# Antibody contacts at a charged surface of the Xre regulator

The site on Xre, a helix-turn-helix transcriptional regulator from Streptococcus, posed a problem of polar recognition. Its helices and loops presented arginine and lysine side chains among asparagines and glutamates, so a binder had to accommodate both charges and replace the hydrogen bonds these groups would otherwise make with water.

Target sequence: MFLLLFLSRLFHKSVDYLLGVDVANNIFTERLVELRKKNDLTQQELADKIGINRGAYSNWENGKREPSFSKLIELSKLLNTTPNYLLGISDA

Starting antibody Fv: VH: QVQLVQSGSELKKPGASVRISCKASGYTFTDYIMNWVRQAPGQGLEWMGWIDAGTGKLTYAQAFTGRFVFSLDTSVNTAYLQINSLEAGDTAVYYCARTDKHDDNVFAYWGQGTLVTVSS VL: QSALTQPPSASGSPGQSVTISCTGTSSDIRDDNLVSWYQQHPGSAPKLIIYEDSKRASGVPDRFSGSKSGNTASLTVSGLQAEDEADYYCSSGLRGGVDVFGGGTKLTVL

Predicted complex (target, then binder):
């Protein structure tokens, strides 16, 4: 634990990052859920629009799987956002 | 036919280690996530975590961080559960379970289970 | 304690219907999380019977049905038969890529 905290400060990386936890993935899943609900879409409705099974879509919201780059672009268009926002690169 | 065949029952003393195998057949092993599930005698199912057979990415449930180790040998389509420093409370049946084709939260296929008994 | 709560037991007579509930009790459970159901006979591995709240797995009789309303999922077994006597578990994904089982329900056919 002390070593991980020291390395986190030295490299300006979170402890989660050093333990292999993908902070960018957590941001993606939370923003995906947020934007789906803001657009008044159920998981089934969004899955239908993007052309995948609801269970496969649910993997993205739960963080088990990630969309392909092409699906990320499709999600961004459907949700009126950008890939940069969904990935946590942009705050808006 | 999807099949998951686990190694046989084990009788171990406290402090020993055990490695349970789960050999998969009938599908592309590296396309799916393998889960491990524990069931102590007379108790319910406990999700232990998963390993992605294609990437090696894994997650342990909080209670199973430490002495429990998931691994793979993709050359023989086999997932492994190793339990180190066995305790009497580790006595249980251990199952491997493969995810559904679409939903990785769904345990579509199960091994027959491996009984591990930890006794002095 | 599981994030999914099931009654510890349920019972019915042959030919009757029984419903087993599964309720999310943690903030990590969203109302749109998908639920699956498993049947386990004594000495056997669990078997998937319902997935995506209401879809039957291959080979499962249509007297098994699932539904969900809010954060409570239900498994209904109609036309009870002696072979339905088993333990039943619900399961769902939580955020952060983890899964959870309910505590299980022992179904007795009287």
């Amino acid at each position: 634990m002390f070593l991980l905290l020291f390395l986190s400060r030295l490299f300006h990386k979170s402890v989660d990052y050093l333990l292999g936890v993908d902070v960018a993935n957590n941001i993606f899943t939370e923003r995906l859920v947020e934007l789906r609900k803001k657009n008044d879409l159920t998981q089934q409705e969004l899955a239908d629009k993007i052309g995948i099974n609801r269970g496969a879509y649910s993997n993205w919201e739960n963080g088990k799987r990630e969309p392909s780059f092409s699906k990320l672009i499709e999600l961004s268009k459907l949700l009126n956002t950008t890939p940069n926002y969904l990935l946590g690169i942009s705050d808006a | 036919q999807v099949q998951l065949v686990q190694s046989g029952s084990e009788l171990k003393k406290p402090g020993a280690s055990v490695r349970i195998s789960c050999k998969a057949s009938g599908y592309t092993f590296t396309d799916y996530i393998m889960n491990w599930v524990r069931q102590a005698p007379g108790q319910g199912l406990e999700w232990m975590g998963w390993i992605d057979a294609g990437t090696g990415k894994l997650t342990y449930a909080q209670a199973f961080t430490g002495r429990f180790v998931f691994s793979l040998d993709t050359s023989v389509n086999t997932a492994y559960l190793q339990i180190n420093s066995l305790e009497a409370g580790d006595t249980a049946v251990y199952y491997c379970a493969r995810t559904d084709k679409h939903d990785d939260n769904v345990f579509a296929y199960w091994g027959q289970g491996t009984l591990v008994t930890v006794s002095s | 304690q599981s994030a999914l709560t099931q009654p510890p037991s349920a019972s019915g007579s042959p030919g009757q219907s029984v419903t087993i509930s599964c309720t999310g009790t943690s903030s990590d459970i969203r109302d749109d999380n998908l639920v699956s159901w498993y049947q386990q006979h004594p000495g056997s591995a669990p078997k998937l019977i319902i997935y995506e709240d209401s879809k039957r797995a291959s080979g499962v009789p249509d007297r098994f049905s699932g539904s969900k309303s809010g954060n409570t999922a239900s498994l209904t077994v109609s036309g009870l038969q002696a072979e339905d006597e088993a333990d039943y578990y619900c399961s769902s994904g939580l955020r952060g890529g983890v899964d959870v089982f309910g505590g299980g329900t022992k179904l007795t056919v009287l």

All structures were computed, and every statement about binding came from prediction rather than measurement. Numbering is sequential along each chain. H: and L: mark the antibody's heavy and light chains, and unprefixed residues belong to the target. Each mutant was made from, and compared with, the best design so far, termed the parent sequence.

## The light-chain loops

The first mutant combined H:phenylalanine 29 to glutamate, L:arginine 30 to glycine, L:aspartate 32 to serine and L:asparagine 33 to aspartate. Under these mutations, predicted affinity fell sharply. In the parent, L:Arg30 rested against Val33, and L:Asp32 formed a salt bridge with Arg36 while lying near the like-charged Glu61. L:Asn33 only grazed Asn62, and H:Phe29 had no stable target contact. The mutant could not be placed reliably on the target, and the loss could not be assigned to any one mutation.

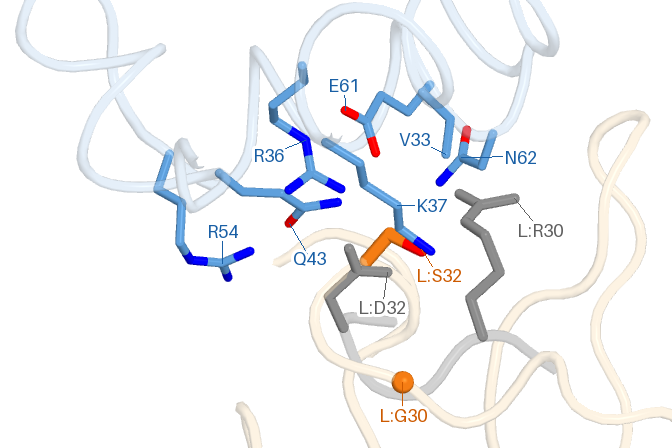
L:aspartate 32 to serine and L:arginine 30 to glycine near Val33, Arg36 and Glu61, with old side chains in gray, new ones in orange and target residues in blue. In every panel, a dashed line is a polar contact in that particular model; the text counts only contacts that most of the models share.

In comparison to the parent sequence, the mutant carrying L:leucine 34 to arginine showed a large predicted gain in affinity. Like the leucine, the new CDR-L1 arginine lay against Arg54, although this brought two positive charges together. Arg54 also gained salt bridges with H:Asp103 and L:Glu52. Arginine groups can stack when nearby carboxylates offset their repulsion, so L:Arg34 may have helped hold Arg54 toward these acids. This mutant became the parent.

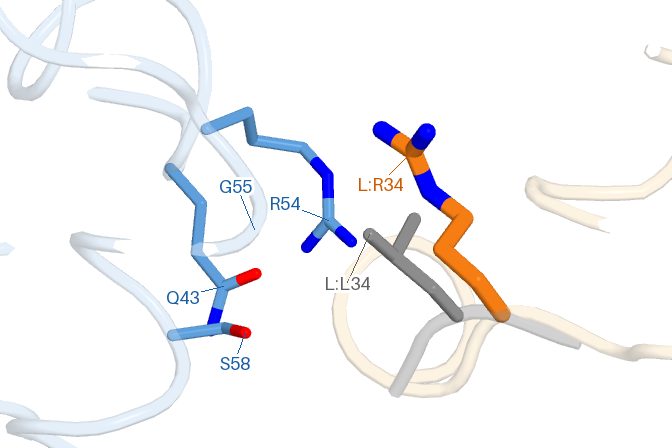
L:leucine 34 to arginine, shown with Gln43, Arg54, Gly55 and Ser58.

For L:glycine 97 to asparagine, in CDR-L3, the predicted outcome was a large loss of affinity. The backbone hydrogen bond to the main chain of Asn62 persisted, and the asparagine added contact with Gly63. Elsewhere, H:Ile33 reached Lys64, while L:Asp32 moved away from Gln43 and Glu61. These shifts did not clearly explain the loss.

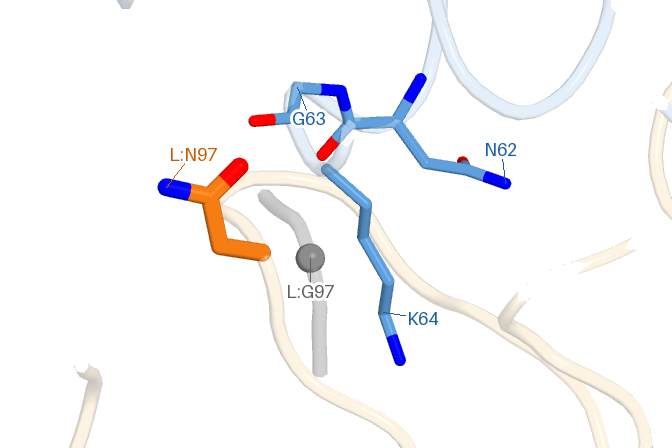
L:glycine 97 to asparagine, shown with Asn62, Gly63 and Lys64.

Under L:asparagine 33 to glutamine, predicted affinity stayed about level. Neither amide held a consistent contact with the target, which probably made the extra methylene unimportant. The parent was retained.

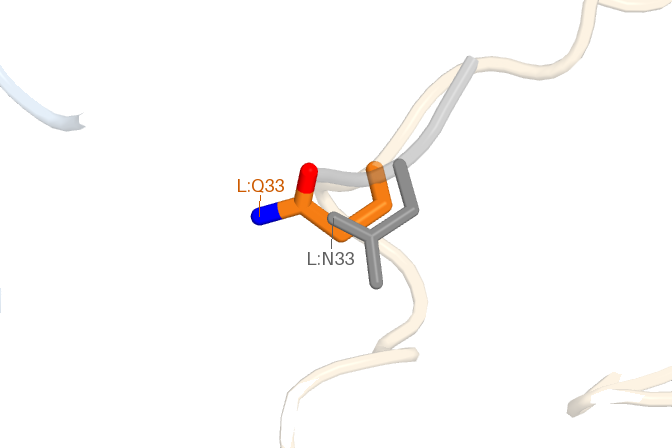
L:asparagine 33 to glutamine, with no target residue near enough to draw.

Relative to the parent, L:glycine 97 to valine produced a large drop in predicted affinity. The glycine had bonded to Asn62 backbone to backbone, whereas the valine mutant had no dependable bound structure. With both a polar and a nonpolar replacement disfavored, this loop probably relied on glycine's small size or backbone freedom.

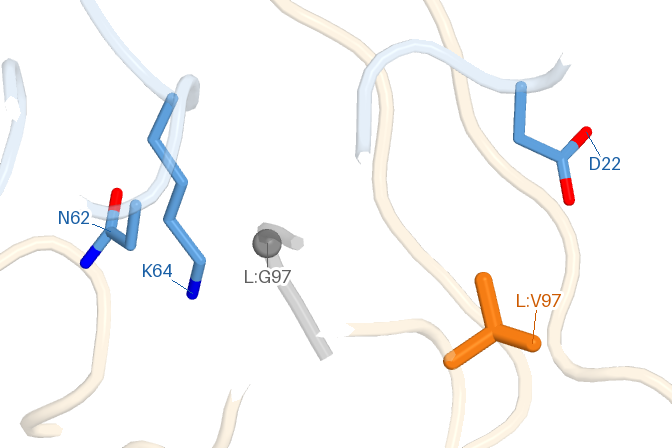
L:glycine 97 to valine, overlaid on the parent's pose beside Asp22, Asn62 and Lys64.

L:aspartate 32 to serine was then tested alone, and the prediction was a large loss of affinity. The salt bridge to Arg36 and the contact with Gln43 gave way to a backbone hydrogen bond with Arg54. Charge pairing with Arg36 apparently mattered more than relief from the repulsion of Glu61.

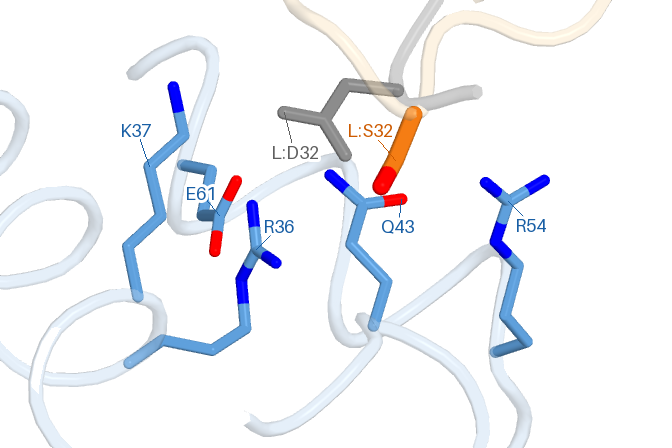
L:aspartate 32 to serine, shown with Arg36, Lys37, Gln43, Arg54 and Glu61.

## CDR-H3 and its surroundings

Under H:aspartate 104 to asparagine, predicted affinity hardly moved. The neutral amide lost the salt bridge and packing with Arg65, along with a side-chain hydrogen bond to Asn59. It still lay against Asn59 and Lys64 and kept its backbone hydrogen bonds to both, suggesting that the charge was dispensable. The mutation was not carried forward.

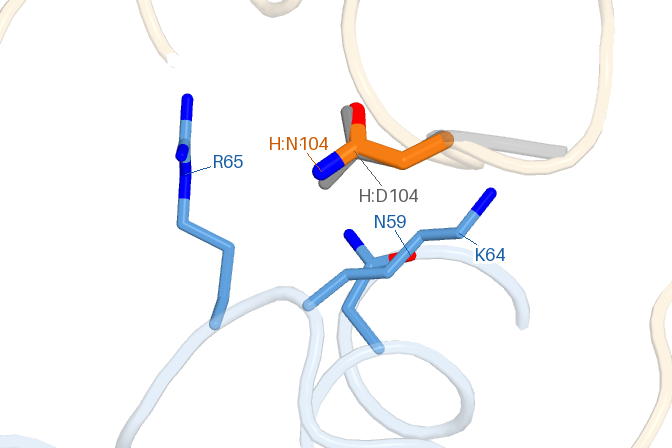
H:aspartate 104 to asparagine, shown with Asn59, Lys64 and Arg65.

Another mutant combined H:histidine 102 to glutamate, L:arginine 34 to tyrosine, L:arginine 95 to glycine and L:aspartate 99 to histidine. Compared with the parent, it was predicted to bind far more weakly. The mutations removed the histidine lying against Asn53, the arginine beside Arg54 and the salt bridge from L:Asp99 to Lys64; L:Arg95 had no persistent contact in this parent. No trustworthy complex emerged, and the individual effects remained unresolved.

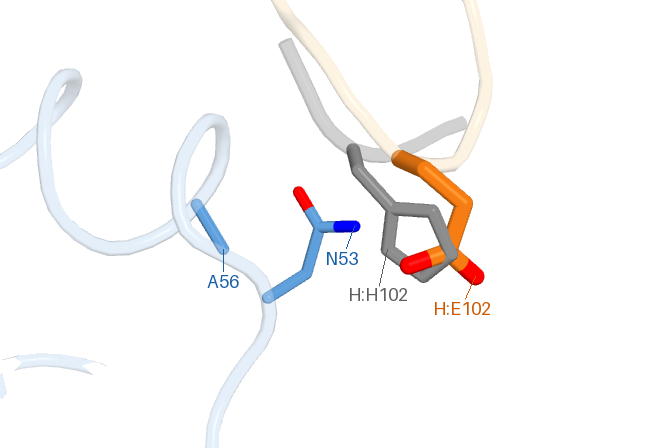
H:histidine 102 to glutamate, overlaid on the parent's pose beside Asn53 and Ala56.

For H:asparagine 105 to tyrosine, the computed outcome was a large loss of affinity. The asparagine had hydrogen-bonded to Asn62, and the mutant's binding position was uncertain. A bulky ring may not have fitted the space occupied by the small amide.

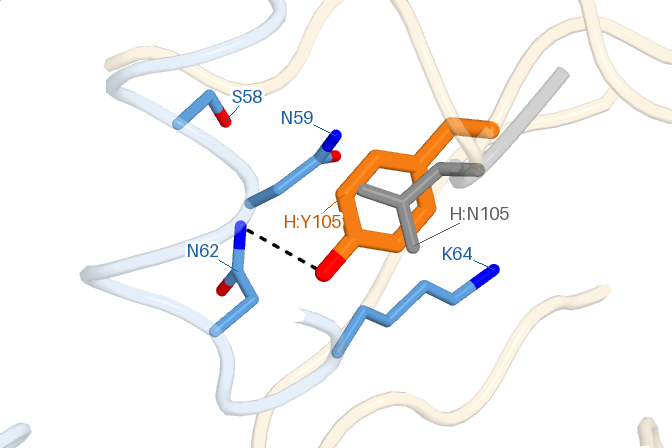
H:asparagine 105 to tyrosine, shown with Ser58, Asn59, Asn62 and Lys64.

Under H:aspartate 104 to tyrosine, predicted affinity was essentially unchanged, and the parent was kept. The tyrosine gave up the salt bridge and side-chain hydrogen bond but preserved the backbone bonds and lay against Asn59, Lys64 and Arg65. H:Ile33 shifted from Arg65 to Lys64, and L:Asp32 drew away from Glu61. As with asparagine, the main chain appeared to matter more than the side chain.

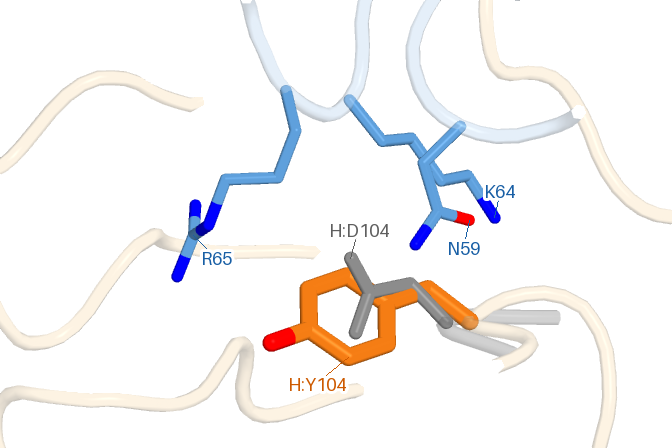
H:aspartate 104 to tyrosine, shown with Asn59, Lys64 and Arg65.

## CDR-H2 and the CDR1 loops

In comparison to the parent, the mutant carrying H:leucine 58 to proline showed a large predicted loss of affinity. Neither residue engaged the target steadily, but H:Asp52 lost its salt bridge with Arg65, and H:Lys57 lost its hydrogen bond to the Gly63 backbone. Proline restricts the main chain and lacks an amide hydrogen, so it probably distorted CDR-H2 and displaced these neighbors.

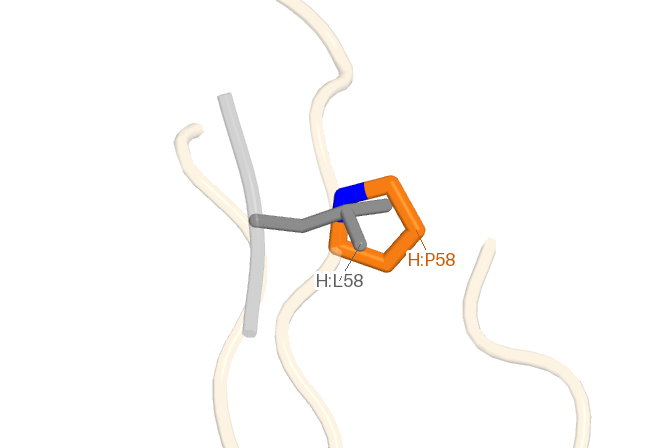
H:leucine 58 to proline, with no target residue within drawing range.

The next mutant carried H:aspartate 31 to tyrosine, H:leucine 58 to phenylalanine, L:isoleucine 29 to tryptophan and L:aspartate 32 to leucine. The prediction was a large loss of affinity. In the parent, H:Asp31 had made a backbone hydrogen bond to Arg65 and L:Asp32 had paired with Arg36, while the other two positions lacked stable contacts. The mutant's binding mode was unresolved. Removing the L:Asp32 charge was a plausible contributor, given the serine result, but the added bulk could also have interfered.

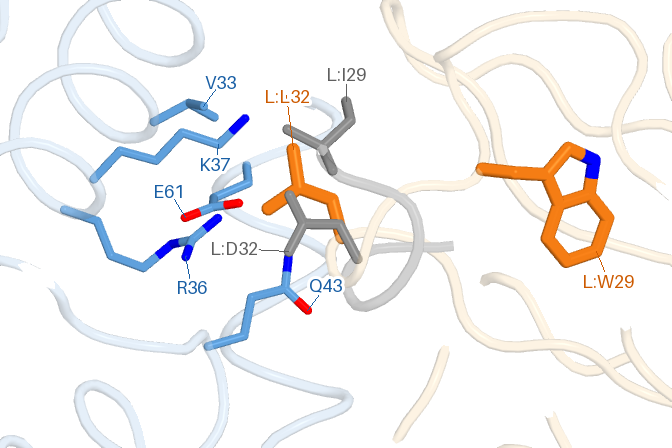
L:aspartate 32 to leucine and L:isoleucine 29 to tryptophan, shown with Val33, Arg36, Lys37, Gln43 and Glu61.

## The surface from Asn53 to Arg65

Under H:histidine 102 to tyrosine, predicted affinity rose. Both residues lay against Asn53 and made a backbone hydrogen bond to Asn59, so no new contact accounted for the gain. The larger ring may have covered Asn53 better. This mutant became the parent.

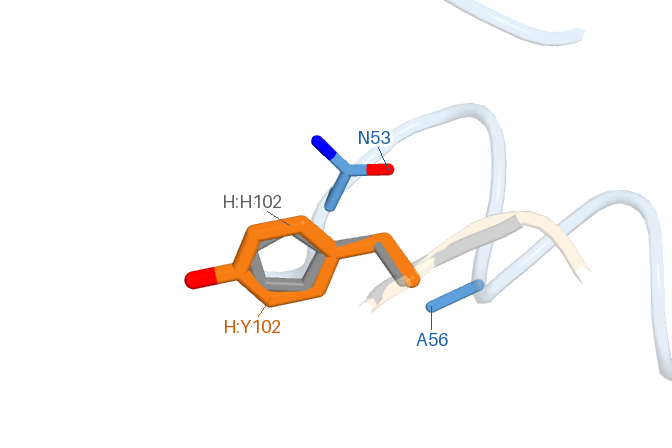
H:histidine 102 to tyrosine, shown with Asn53 and Ala56.

A further mutant combined H:isoleucine 33 to leucine, H:asparagine 105 to threonine, L:glutamate 52 to aspartate and L:valine 98 to threonine. Relative to the parent, it showed a predicted gain in affinity. H:Leu33 touched Lys64 as well as Arg65, and H:Thr105 exchanged the Asn62 hydrogen bond for packing against Lys64. L:Thr98 brushed Lys64, which the valine had not steadily reached, and L:Asp52 preserved the Arg54 salt bridge. H:Asp104 lost its backbone bond to Lys64. Closer enclosure of that lysine may have helped, although no mutation could be credited separately. All four were carried forward.

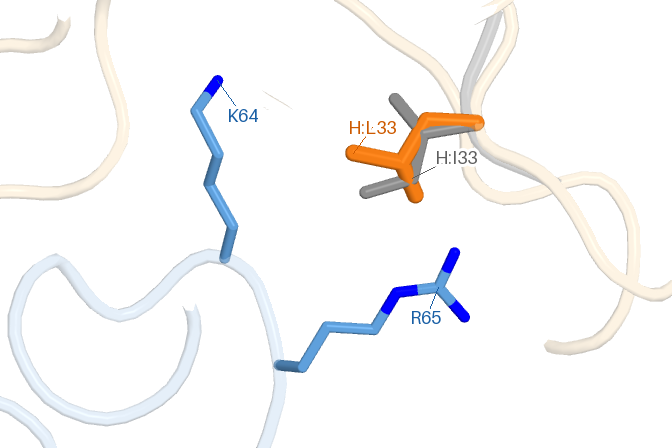
H:isoleucine 33 to leucine, shown with Lys64 and Arg65.

For the combination of H:aspartate 31 to valine, H:aspartate 104 to serine, L:aspartate 32 to tyrosine and L:arginine 34 to glycine, the predicted outcome was a large loss of affinity. H:Val31 kept the backbone bond to Arg65. H:Ser104 hydrogen-bonded to Asn59 and Lys64 but lost the Arg65 salt bridge, and H:Thr105 left Lys64. L:Tyr32 made a backbone bond to Gln43 in place of salt bridges with Arg36 and, in this parent, Lys37. L:Gly34 scarcely reached Arg54. The earlier single mutants pointed toward the light-chain changes, although their share was not isolated.

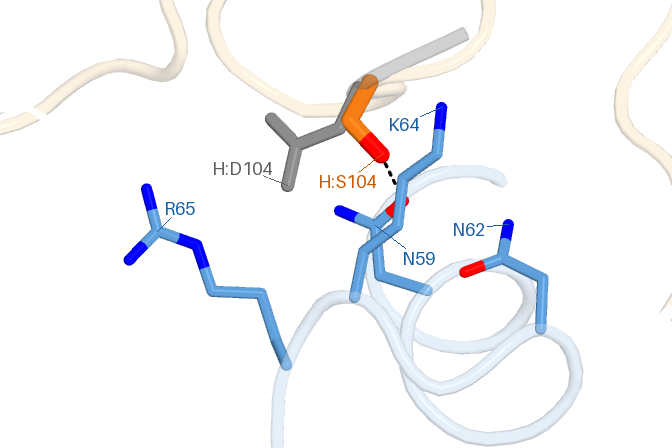
H:aspartate 104 to serine, shown with Asn59, Asn62, Lys64 and Arg65.

## The assembled interface

The best design carried H:Leu33, H:Tyr102, H:Thr105, L:Arg34, L:Asp52 and L:Thr98. Its interface was modelled with confidence, and its predicted binding was far stronger than that of the starting Fv.

Final sequence: VH: QVQLVQSGSELKKPGASVRISCKASGYTFTDYLMNWVRQAPGQGLEWMGWIDAGTGKLTYAQAFTGRFVFSLDTSVNTAYLQINSLEAGDTAVYYCARTDKYDDTVFAYWGQGTLVTVSS VL: QSALTQPPSASGSPGQSVTISCTGTSSDIRDDNRVSWYQQHPGSAPKLIIYDDSKRASGVPDRFSGSKSGNTASLTVSGLQAEDEADYYCSSGLRGGTDVFGGGTKLTVL

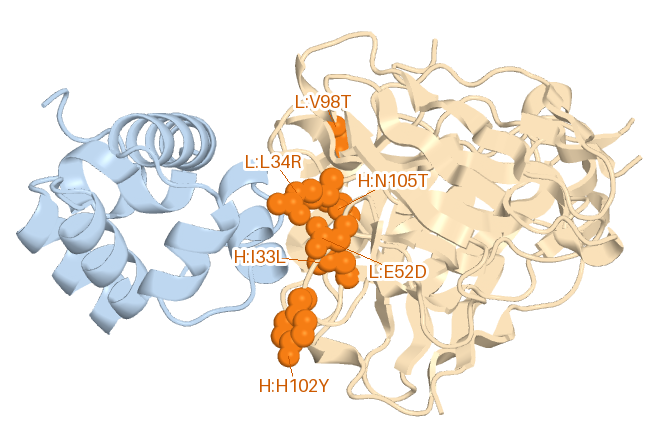
The final complex, with the target in pale blue, the binder in pale orange and side chains that differ from the start as orange spheres.

## What the site asked of a binder

The predictions favored acidic partners for the target's basic residues: L:Asp32 for Arg36 and Lys37, and H:Asp103 and an acid at L:52 for Arg54, with L:Arg34 alongside. Lys64 was paired with L:Asp99 and flanked by H:Leu33, H:Trp50 and H:Thr105, though these contributions were not separated. Tyrosine was preferred to histidine at H:102, against Asn53, and glycine was preferred at L:97, against the Asn62 backbone. H:104 tolerated asparagine and tyrosine, both of which kept its backbone bond to Asn59.

The predictions argued against neutralizing L:Asp32, adding a side chain at L:97, placing a bulky ring at H:105 or introducing proline at H:58, where even a residue outside the contact surface appeared to support the loop that met the target.